# Optimizing a nanobody against a PqqD family protein

Target, a bacterial PqqD family protein: MSKIYRNPDVMWREEDESREQANAALEKGENAEDIGTSLLFSDGMMVTLNVLGTEIWKMCDGREVDEIVAELLTQFDVEADVLKNDVAGFLEELAEKGFIHYEE

Starting nanobody (VHH), numbered sequentially along the chain: EVQLVESGGGVVQPGGSLRLSCAASGSISSNSEVAWYRQAPGKQRELVALIKPDGSIDSADSVKGRFTISRVNAKDTVYLQMNSLRPEDTALYYCYMLVKRPFLWQEYWGQGTLVTVSS

Predicted complex (target, then binder):
């Protein structure tokens, strides 16, 4: 279906220390949901992503949404329907805010 | 996009009262945390009071019993009732909103409203 691309004019950075903190928490079976690991900037807007959000953002490289969800299900123990819904909402928001676009 | 605009600041005598208002240009999400922060000259910005999404309230020890935060979602407005004001309450007061979603969050800040407590 539609391929998903990061918009090239978005500035972003991943924070190495925060990424290491999030990965360490996950390795211990702890929640890393509230640890911000990337910042995105576009048109004066800034959003913070956690480690899962960062991985999805990186996967916006011409993949389709089903490919992104399938990859996440191999890495994380989550309910597929919940993940699909959450990923869809996330991508819709990123597109609305001008961080990604779709190509057919 | 949510924009926050504060009002209600001004000059007041010690022991007086003010009510600050923060109007949101978009709907205030039920999943948002809303708060007031303040910054006095030469000091770091500090939390004054907040309302968590579950409705629980937290306030700085320095203002407990004197300041009350409230929200009225039908008006998309957050209030700070400030009673028994002291000179040390003089500061620029900022409205703050944190909106969290799976994978991302966004913080919104108002531009601030000045409160001066002096005779």
């Amino acid at each position: 279906m539609s391929k998903i691309y990061r918009n090239p004019d978005v500035m972003w950075r991943e924070e190495d220390e925060s990424r290491e903190q999030a990965n360490a928490a996950l390795e211990k079976g702890e929640n890393a949901e509230d640890i911000g690991t990337s910042l995105l900037f576009s048109d004066g807007m800034m959003v913070t992503l956690n480690v899962l959000g960062t991985e999805i953002w990186k996967m916006c490289d011409g993949r389709e949404v089903d490919e992104i969800v399938a990859e996440l299900l191999t890495q994380f123990d989550v309910e597929a329907d919940v993940l699909k819904n959450d990923v869809a909402g996330f991508l819709e928001e990123l597109a609305e805010k001008g961080f990604i676009h779709y190509e057919e | 996009e949510v924009q926050l605009v504060e009002s209600g600041g001004g000059v007041v005598q010690p022991g007086g009262s003010l009510r600050l208002s923060c109007a949101a240009s978009g709907s205030i999400s039920s999943n948002s945390e809303v708060a007031w922060y303040r910054q006095a000259p030469g000091k770091q910005r500090e939390l004054v009071a907040l309302i968590k999404p579950d409705g629980s309230i937290d306030s700085a020890d320095s203002v407990k019993g004197r300041f009350t935060i409230s929200r009225v979602n039908a008006k998309d407005t957050v209030y700070l009732q400030m009673n028994s004001l002291r000179p040390e309450d003089t500061a620029l007061y900022y409205c703050y909103m944190l909106v969290k979603r799976p994978f991302l969050w966004q913080e919104y800040w108002g531009q601030g409203t000045l409160v001066t407590v002096s005779s």

Every structure and every effect on binding below was computed with a structure prediction model; nothing was measured.

## 1. Phe103Gln, Leu104Ile, Gln106Trp

This candidate carried three substitutions in CDR3: Phe103Gln, Leu104Ile and Gln106Trp. It scored level with the starting nanobody, which stayed the working design. The original Phe103 packed against the target's Leu52, Gly53, Ile56, Asp86, Val87 and Phe90, and its backbone hydrogen-bonded to Asn50. Gln103 kept a backbone bond to Asn50 and added one to Asp86. Ile104 moved into the area around Leu52 and Ile56, while Trp106 took over Leu104's old contacts with Val47, Phe90 and Glu93. The loop had shifted, and one set of greasy contacts probably stood in for another.

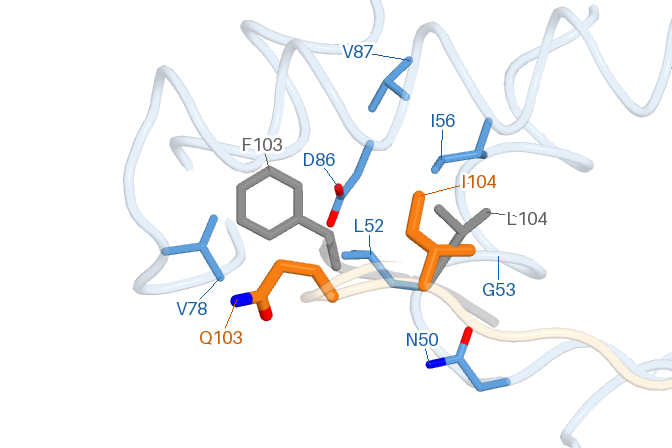
Phe103Gln and Leu104Ile, with the old binder (gray side chains) laid onto the new pose (orange) and target residues Asn50, Leu52, Gly53, Ile56, Val78, Asp86 and Val87 in blue. These views use one predicted model apiece and draw its polar contacts as dashes; the description keeps to bonds found in a majority of the models.

## 2. Phe103Ser, Leu104Val, Trp105Leu

The substitutions Phe103Ser, Leu104Val and Trp105Leu gave a candidate expected to be a much weaker binder, so it was dropped. In the working design, Trp105 packed on the target's Asp34, Gly36 and Thr48 and shared a backbone-to-backbone hydrogen bond with Thr48, beside the contacts of Phe103 and Leu104. The model could not place the altered loop reliably. Losing the broad aromatic ring at 105 may have contributed, but the three changes cannot be separated.

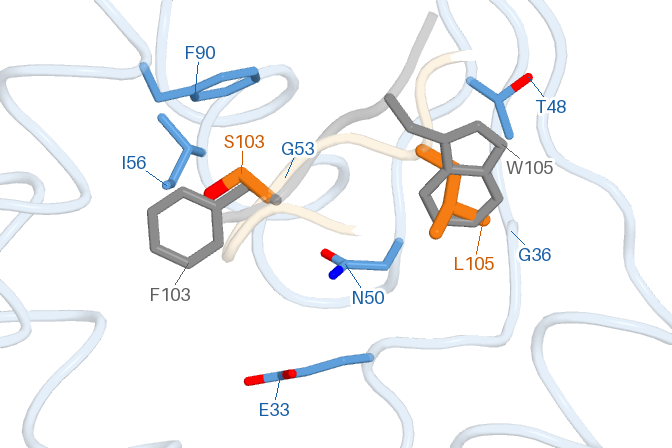
Phe103Ser and Trp105Leu, old side chains gray and new ones orange, near target residues Glu33, Gly36, Thr48, Asn50, Gly53, Ile56 and Phe90.

## 3. Pro102Arg, Phe103Ile

With Pro102Arg and Phe103Ile in place, the candidate scored below the working design, which was kept. Pro102 had packed against the target's Asp86, next to the wide hydrophobic footprint of Phe103. Arginine's positive charge might have been expected to suit Asp86, yet no dependable position emerged for either new residue. The contacts therefore leave the result unexplained.

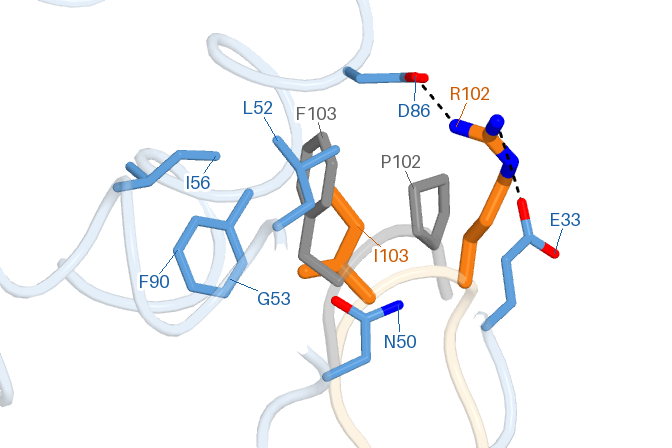
Pro102Arg and Phe103Ile, shown with target residues Glu33, Asn50, Leu52, Gly53, Ile56, Asp86 and Phe90.

## 4. Pro102Asn, Phe103Glu

Pro102Asn and Phe103Glu were introduced together, and the candidate was predicted to be a weaker binder than the working design, which did not change. The new glutamate replaced a ring that had lain against several hydrophobic residues and the acidic Asp86 of the target. Repulsion between two negative charges is a plausible reason, though the loop's modelled position was too uncertain to confirm it.

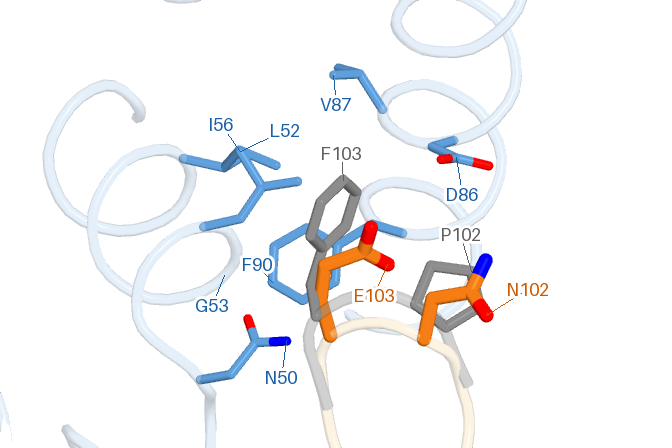
Pro102Asn and Phe103Glu, shown with target residues Asn50, Leu52, Gly53, Ile56, Asp86, Val87 and Phe90.

## 5. Pro102Leu, Phe103Leu

Here both positions became leucine, through Pro102Leu and Phe103Leu. The candidate scored below the working design and was not carried forward. Both new side chains are hydrophobic, so neither brought a charge or polar group to the surface around the target's Asp86 and Phe90. The model gave no trustworthy placement for them, and the cause remains open.

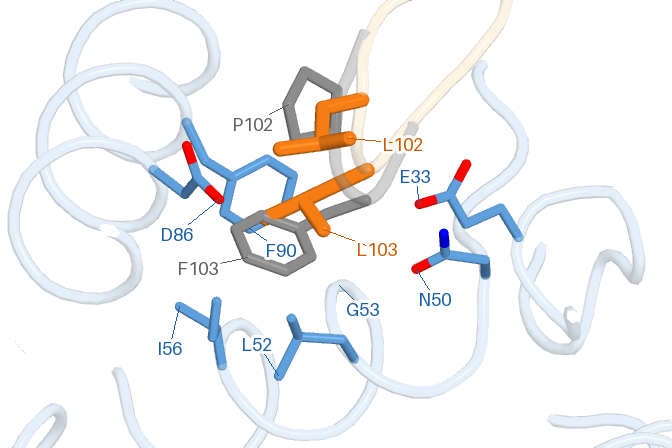
Pro102Leu and Phe103Leu, shown with target residues Glu33, Asn50, Leu52, Gly53, Ile56, Asp86 and Phe90.

## 6. Val99Asn, Arg101Tyr

Two CDR3 substitutions, Val99Asn and Arg101Tyr, produced a candidate expected to be a stronger binder, and it became the new working design. Arg101 had packed on the target's Glu93 and formed a salt bridge with it. Tyr101 gave up the salt bridge but still packed on Glu93, perhaps because its large ring can cover that residue without a charge. Position 99 had no steady target contact before or after. Elsewhere, Phe103 and Trp105 both gained packing on Asn50, while Leu104 lost its contact with Glu93. The separate contributions are unknown.

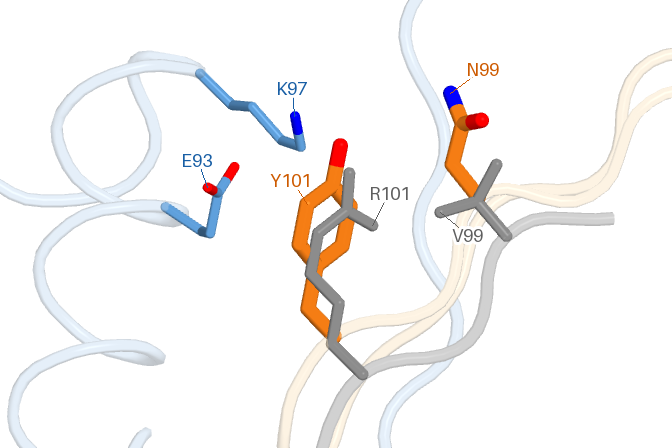
Val99Asn and Arg101Tyr, shown with target residues Glu93 and Lys97.

## 7. Tyr101Arg, Phe103Gly, Trp105Gln

This candidate combined Tyr101Arg, Phe103Gly and Trp105Gln, and it scored far below the working design, which remained in place. Trp105 had been packing on the target's Asp34, Ile35, Gly36, Thr48 and Asn50. Glutamine has no ring with which to replace that surface, a possible factor in the loss. With all three CDR3 positions poorly defined in the model, none can be singled out.

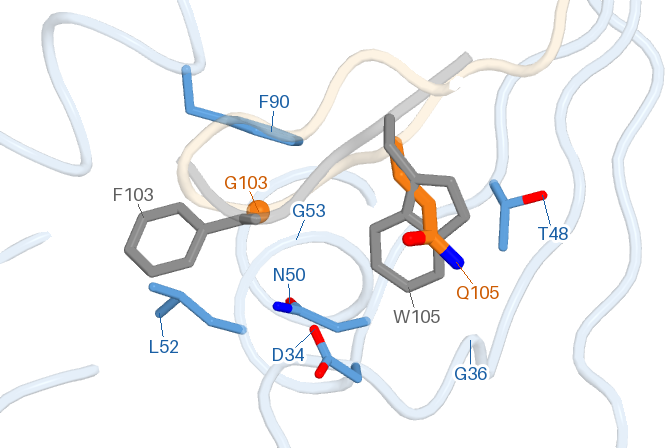
Phe103Gly and Trp105Gln, shown with target residues Asp34, Gly36, Thr48, Asn50, Leu52, Gly53 and Phe90.

## 8. Leu98Lys, Phe103Gly

Leu98Lys and Phe103Gly yielded a candidate that scored above the working design and replaced it. Glycine gave up all of Phe103's side-chain packing, yet the backbone hydrogen bond to the target's Asn50 survived. Leu104 gained packing on Leu94, and Glu1, in the framework, gained it on Met45. Lys98, like the leucine before it, made no steady contact. A bulky side chain at 103 may simply not have been needed, although the benefit could also have come from Lys98.

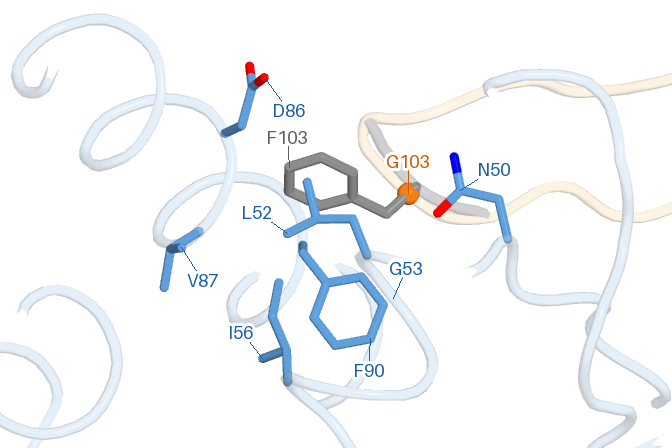
Phe103Gly, with the old side chain gray, near target residues Asn50, Leu52, Gly53, Ile56, Asp86, Val87 and Phe90.

## 9. Ser32Ala, Pro53Ala, Gly103Phe

The next candidate had Ser32Ala in CDR1, Pro53Ala in CDR2 and Gly103Phe in CDR3. It was expected to be a weaker binder, and the working design stood. Phe103 recovered its packing on the target's Asn50, Leu52, Gly53, Ile56, Asp86, Val87 and Phe90 and kept the backbone bond to Asn50. In exchange, the Glu1 contact with Met45 and the Leu104 contact with Leu94 disappeared. The bulk of phenylalanine may have disturbed its neighbors. Positions 32 and 53 touched nothing steadily in either version, but their influence was not tested separately.

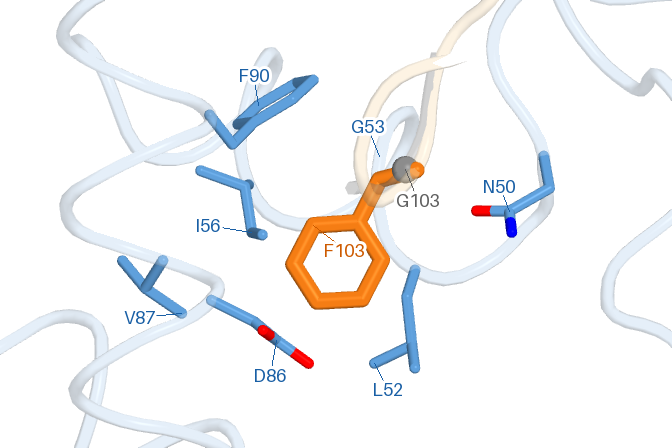
Gly103Phe, with the new side chain orange, near target residues Asn50, Leu52, Gly53, Ile56, Asp86, Val87 and Phe90.

## 10. Gly103Arg, Trp105Glu

Gly103Arg and Trp105Glu together took the candidate far below the working design, which was retained. Trp105 had lain against the target's Asp34, and a glutamate there would bring like charges together, a likely handicap. The modelled loop was too uncertain to show where either side chain went, so the share owed to Arg103 is unknown.

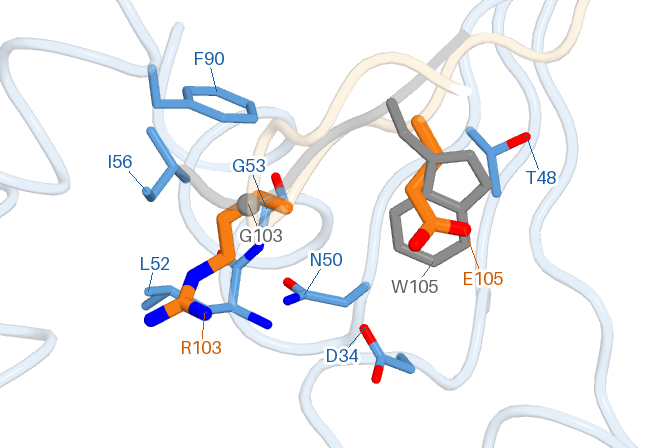
Gly103Arg and Trp105Glu, with the variant laid onto the earlier design's pose, near target residues Asp34, Thr48, Asn50, Leu52, Gly53, Ile56 and Phe90.

## 11. Leu104Pro, Glu107Phe

Leu104Pro and Glu107Phe made a candidate predicted to bind much more weakly, and the working design was unchanged. Leu104 had packed on the target's Val47, Phe90 and Leu94, all hydrophobic. Proline is smaller and more rigid, so it may have filled that surface less well. Glu107 had no steady contact beforehand, and neither replacement could be placed with confidence.

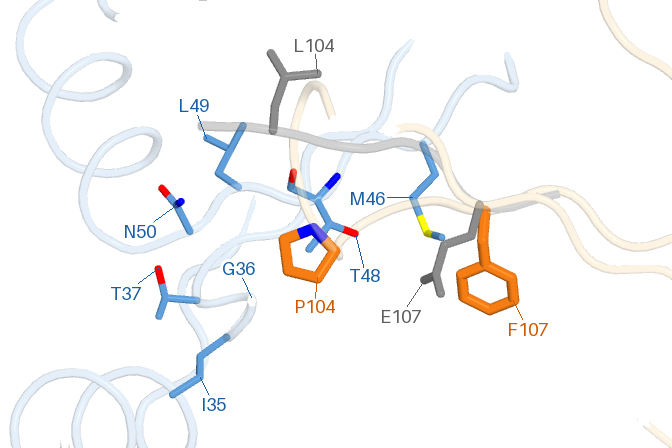
Leu104Pro and Glu107Phe, with the variant laid onto the earlier design's pose, near target residues Ile35, Gly36, Thr37, Met46, Thr48, Leu49 and Asn50.

## 12. Gly103Pro, Leu104Val

For this candidate the substitutions were Gly103Pro and Leu104Val. It scored far below the working design and went no further. Gly103 met the target only through its backbone hydrogen bond to Asn50, while Leu104 supplied the hydrophobic packing beside it. Proline's stiffness may have been a poor fit for this loop, and valine is shorter than leucine; the unsettled model does not say which mattered more.

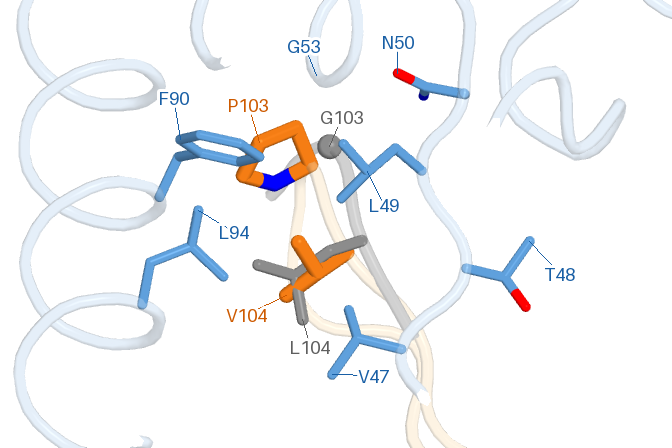
Gly103Pro and Leu104Val, with the variant laid onto the earlier design's pose, near target residues Val47, Thr48, Leu49, Asn50, Gly53, Phe90 and Leu94.

## 13. Pro102Glu, Leu104Met

Pro102Glu and Leu104Met gave a candidate expected to be a weaker binder, leaving the working design as it was. Met104 held on to the target's Val47, Phe90 and Leu94 and added Glu93. Glu102 still packed on Asp86, but now with one negative charge close to another, the likeliest source of the loss. The contact between the binder's Glu1 and the target's Met45 also vanished.

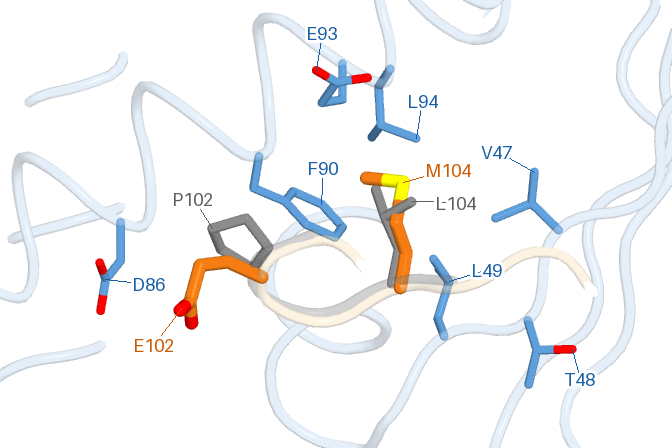
Pro102Glu and Leu104Met, shown with target residues Val47, Thr48, Leu49, Asp86, Phe90, Glu93 and Leu94.

## 14. Tyr101Ser, Leu104Asn

The candidate with Tyr101Ser and Leu104Asn scored far below the working design, which was kept. Tyr101 had covered the target's Glu93, and Leu104 had sat among Val47, Phe90 and Leu94. Asparagine is polar and suits such greasy surroundings poorly, while serine is much smaller than tyrosine. Either could have hurt, and no reliable arrangement of the new loop was found.

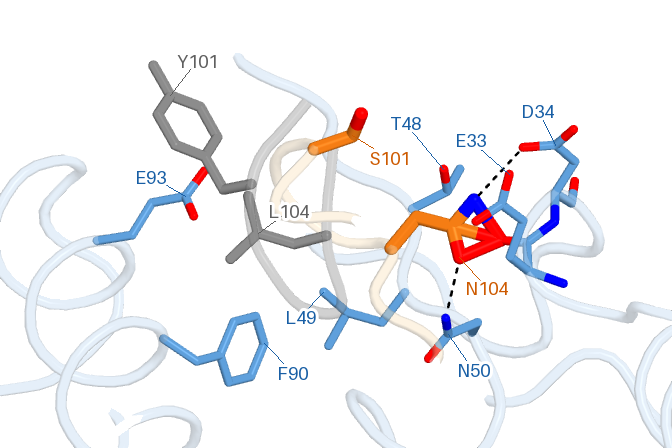
Tyr101Ser and Leu104Asn, shown with target residues Glu33, Asp34, Thr48, Leu49, Asn50, Phe90 and Glu93.

## 15. Lys52Arg, Pro53Ala, Trp105Phe

Lys52Arg and Pro53Ala in CDR2 were joined by Trp105Phe in CDR3. This candidate scored above the working design and took its place. Phe105 kept its packing on the target's Asp34, Gly36 and Thr48 and the backbone bond with Thr48, while dropping Ile35 and Asn50. Lys98 now formed a salt bridge with Asp34, and the side chain of Gln106 hydrogen-bonded to the backbone of Met46, losing its packing on Lys97. The smaller ring may have made room for these contacts. The CDR2 residues touched nothing steadily, but their effect was not isolated.

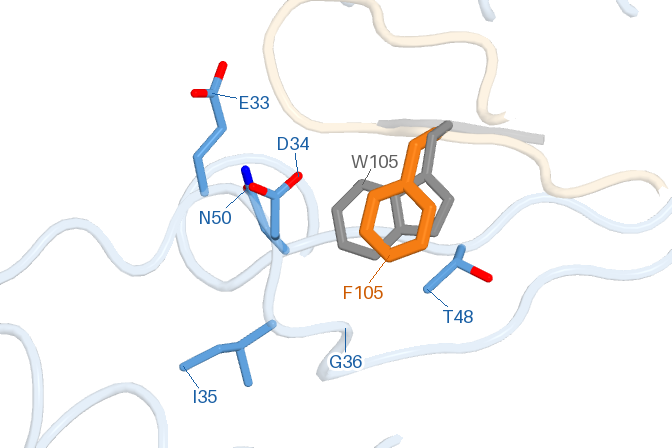
Trp105Phe, shown with target residues Glu33, Asp34, Ile35, Gly36, Thr48 and Asn50.

## 16. Tyr101Arg, Phe105Ile

Substituting Tyr101Arg and Phe105Ile led to a candidate predicted to be a far weaker binder, so the working design held. Arg101 packed on the target's Glu93 and formed a salt bridge with it, but lost Tyr101's contact with Lys97. Ile105 kept the backbone bond to Thr48 and packed on Asp34, Ile35, Thr48 and Asn50. Leu104, however, lost Val47 and Leu94, and Gln106 exchanged its bond to Met46 for one to Glu93. The added salt bridge evidently did not make up for the weakened hydrophobic packing, if that was the cause.

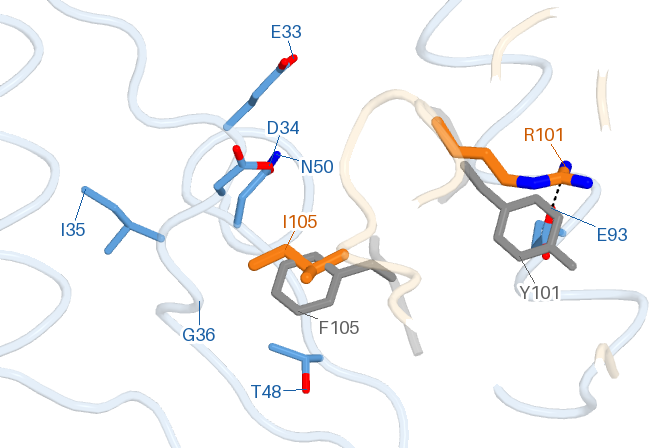
Tyr101Arg and Phe105Ile, shown with target residues Glu33, Asp34, Ile35, Gly36, Thr48, Asn50 and Glu93.

## 17. Leu104Trp, Phe105Tyr

Leu104Trp and Phe105Tyr put the candidate far below the working design, which was not replaced. Trp104 packed on the target's Val47, Leu49, Phe90, Glu93 and Lys97 but no longer on Leu94. Tyr105 kept the backbone bond to Thr48, and its side chain added a hydrogen bond to the backbone of Gly36, though its packing on Asp34 was gone. Tyr101 also lost Glu93, possibly crowded out by the larger tryptophan. These shifts look modest beside so large a drop.

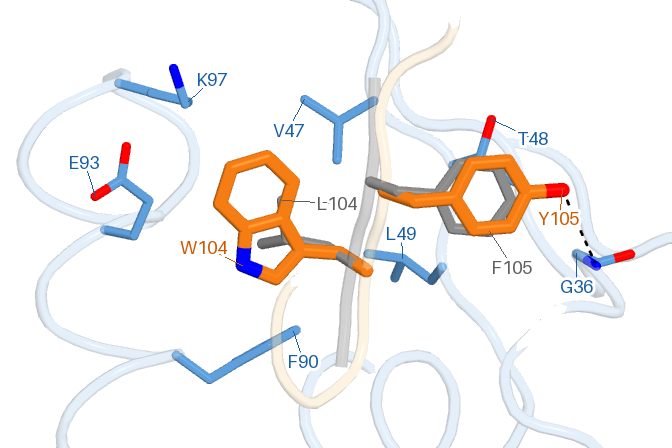
Leu104Trp and Phe105Tyr, shown with target residues Gly36, Val47, Thr48, Leu49, Phe90, Glu93 and Lys97.

## 18. Tyr101Phe, Gly103Lys, Phe105His

Tyr101Phe, Gly103Lys and Phe105His were made at once, and the candidate was expected to bind much more weakly than the working design, which stayed. Tyr101Phe removes only a hydroxyl group. Phe105His is a bigger change, as histidine is more polar than phenylalanine and may suit the packing on the target's Gly36 and Thr48 less well. Without a firm model of the loop, the blame cannot be divided.

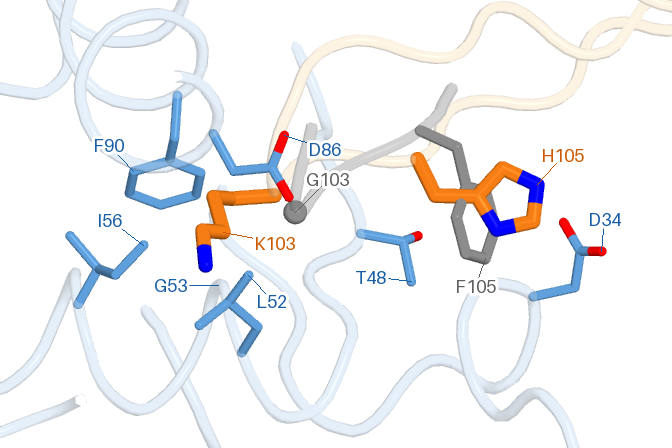
Gly103Lys and Phe105His, with the variant laid onto the earlier design's pose, near target residues Asp34, Thr48, Leu52, Gly53, Ile56, Asp86 and Phe90.

## 19. Leu104Pro, Phe105Tyr

The pair Leu104Pro and Phe105Tyr resulted in a candidate that scored far below the working design, which was again retained. Leu104 had been packing on the target's Val47, Phe90, Glu93 and Leu94, and proline offers less side chain to cover them, a probable weakness. Tyr105 differs from phenylalanine by a single hydroxyl group. The model settled on no clear position for either.

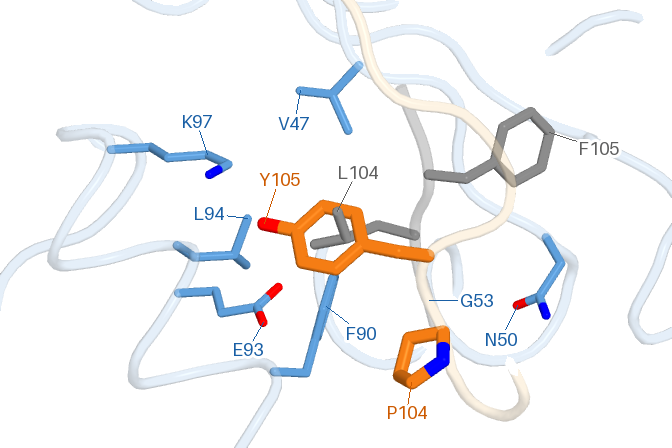
Leu104Pro and Phe105Tyr, shown with target residues Val47, Asn50, Gly53, Phe90, Glu93, Leu94 and Lys97.

## The overall best design

The candidate from trial 15 finished as the best. It is predicted to be a far stronger binder than the starting nanobody, and differs from it by Lys52Arg, Pro53Ala, Leu98Lys, Val99Asn, Arg101Tyr, Phe103Gly and Trp105Phe.

Final design: EVQLVESGGGVVQPGGSLRLSCAASGSISSNSEVAWYRQAPGKQRELVALIRADGSIDSADSVKGRFTISRVNAKDTVYLQMNSLRPEDTALYYCYMKNKYPGLFQEYWGQGTLVTVSS

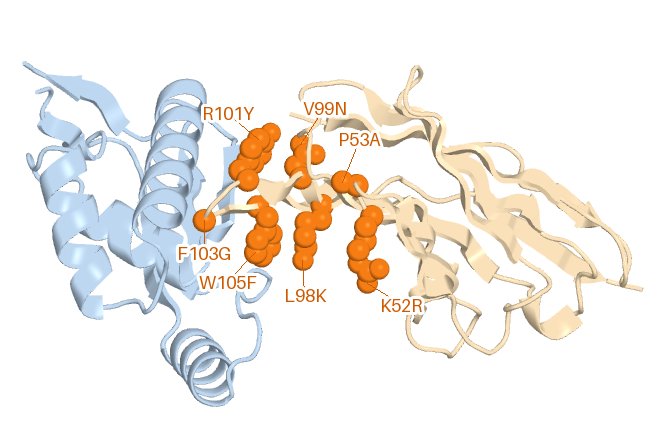
The whole final complex, with the target pale blue, the binder pale orange and the side chains that differ from the start as orange spheres.

## What this target wants from a binder

The predictions favor a CDR3 that carries nearly the whole interface. At 104 they favor leucine, which packs on the target's Val47, Phe90, Glu93 and Leu94. No replacement tried there improved the score, though each came with another change. Proline, asparagine and tryptophan all appeared in candidates with large losses.

Position 105 favors an aromatic side chain against Asp34, Gly36 and Thr48. Phenylalanine appeared in the best design and tryptophan served well before it; candidates with leucine, isoleucine, glutamine, glutamate or histidine fell far behind. Tyrosine did too, but only alongside changes at 104, so it remains unsettled.

Tyrosine at 101 is favored over arginine for covering Glu93, even though arginine can form a salt bridge there. At 103, glycine is enough to keep the backbone bond to Asn50, and the bulkier or stiffer residues tried in its place all accompanied losses. Proline at 102 is best left alone, and a negative charge beside Asp86 looks especially unwise.

Positive charge does suit Asp34: Lys100, never altered, and Lys98 both form salt bridges with it in the final model. Gln106 adds a side-chain bond to the backbone of Met46. The changes at 52, 53 and 99 made no steady contacts, so their value is unproven.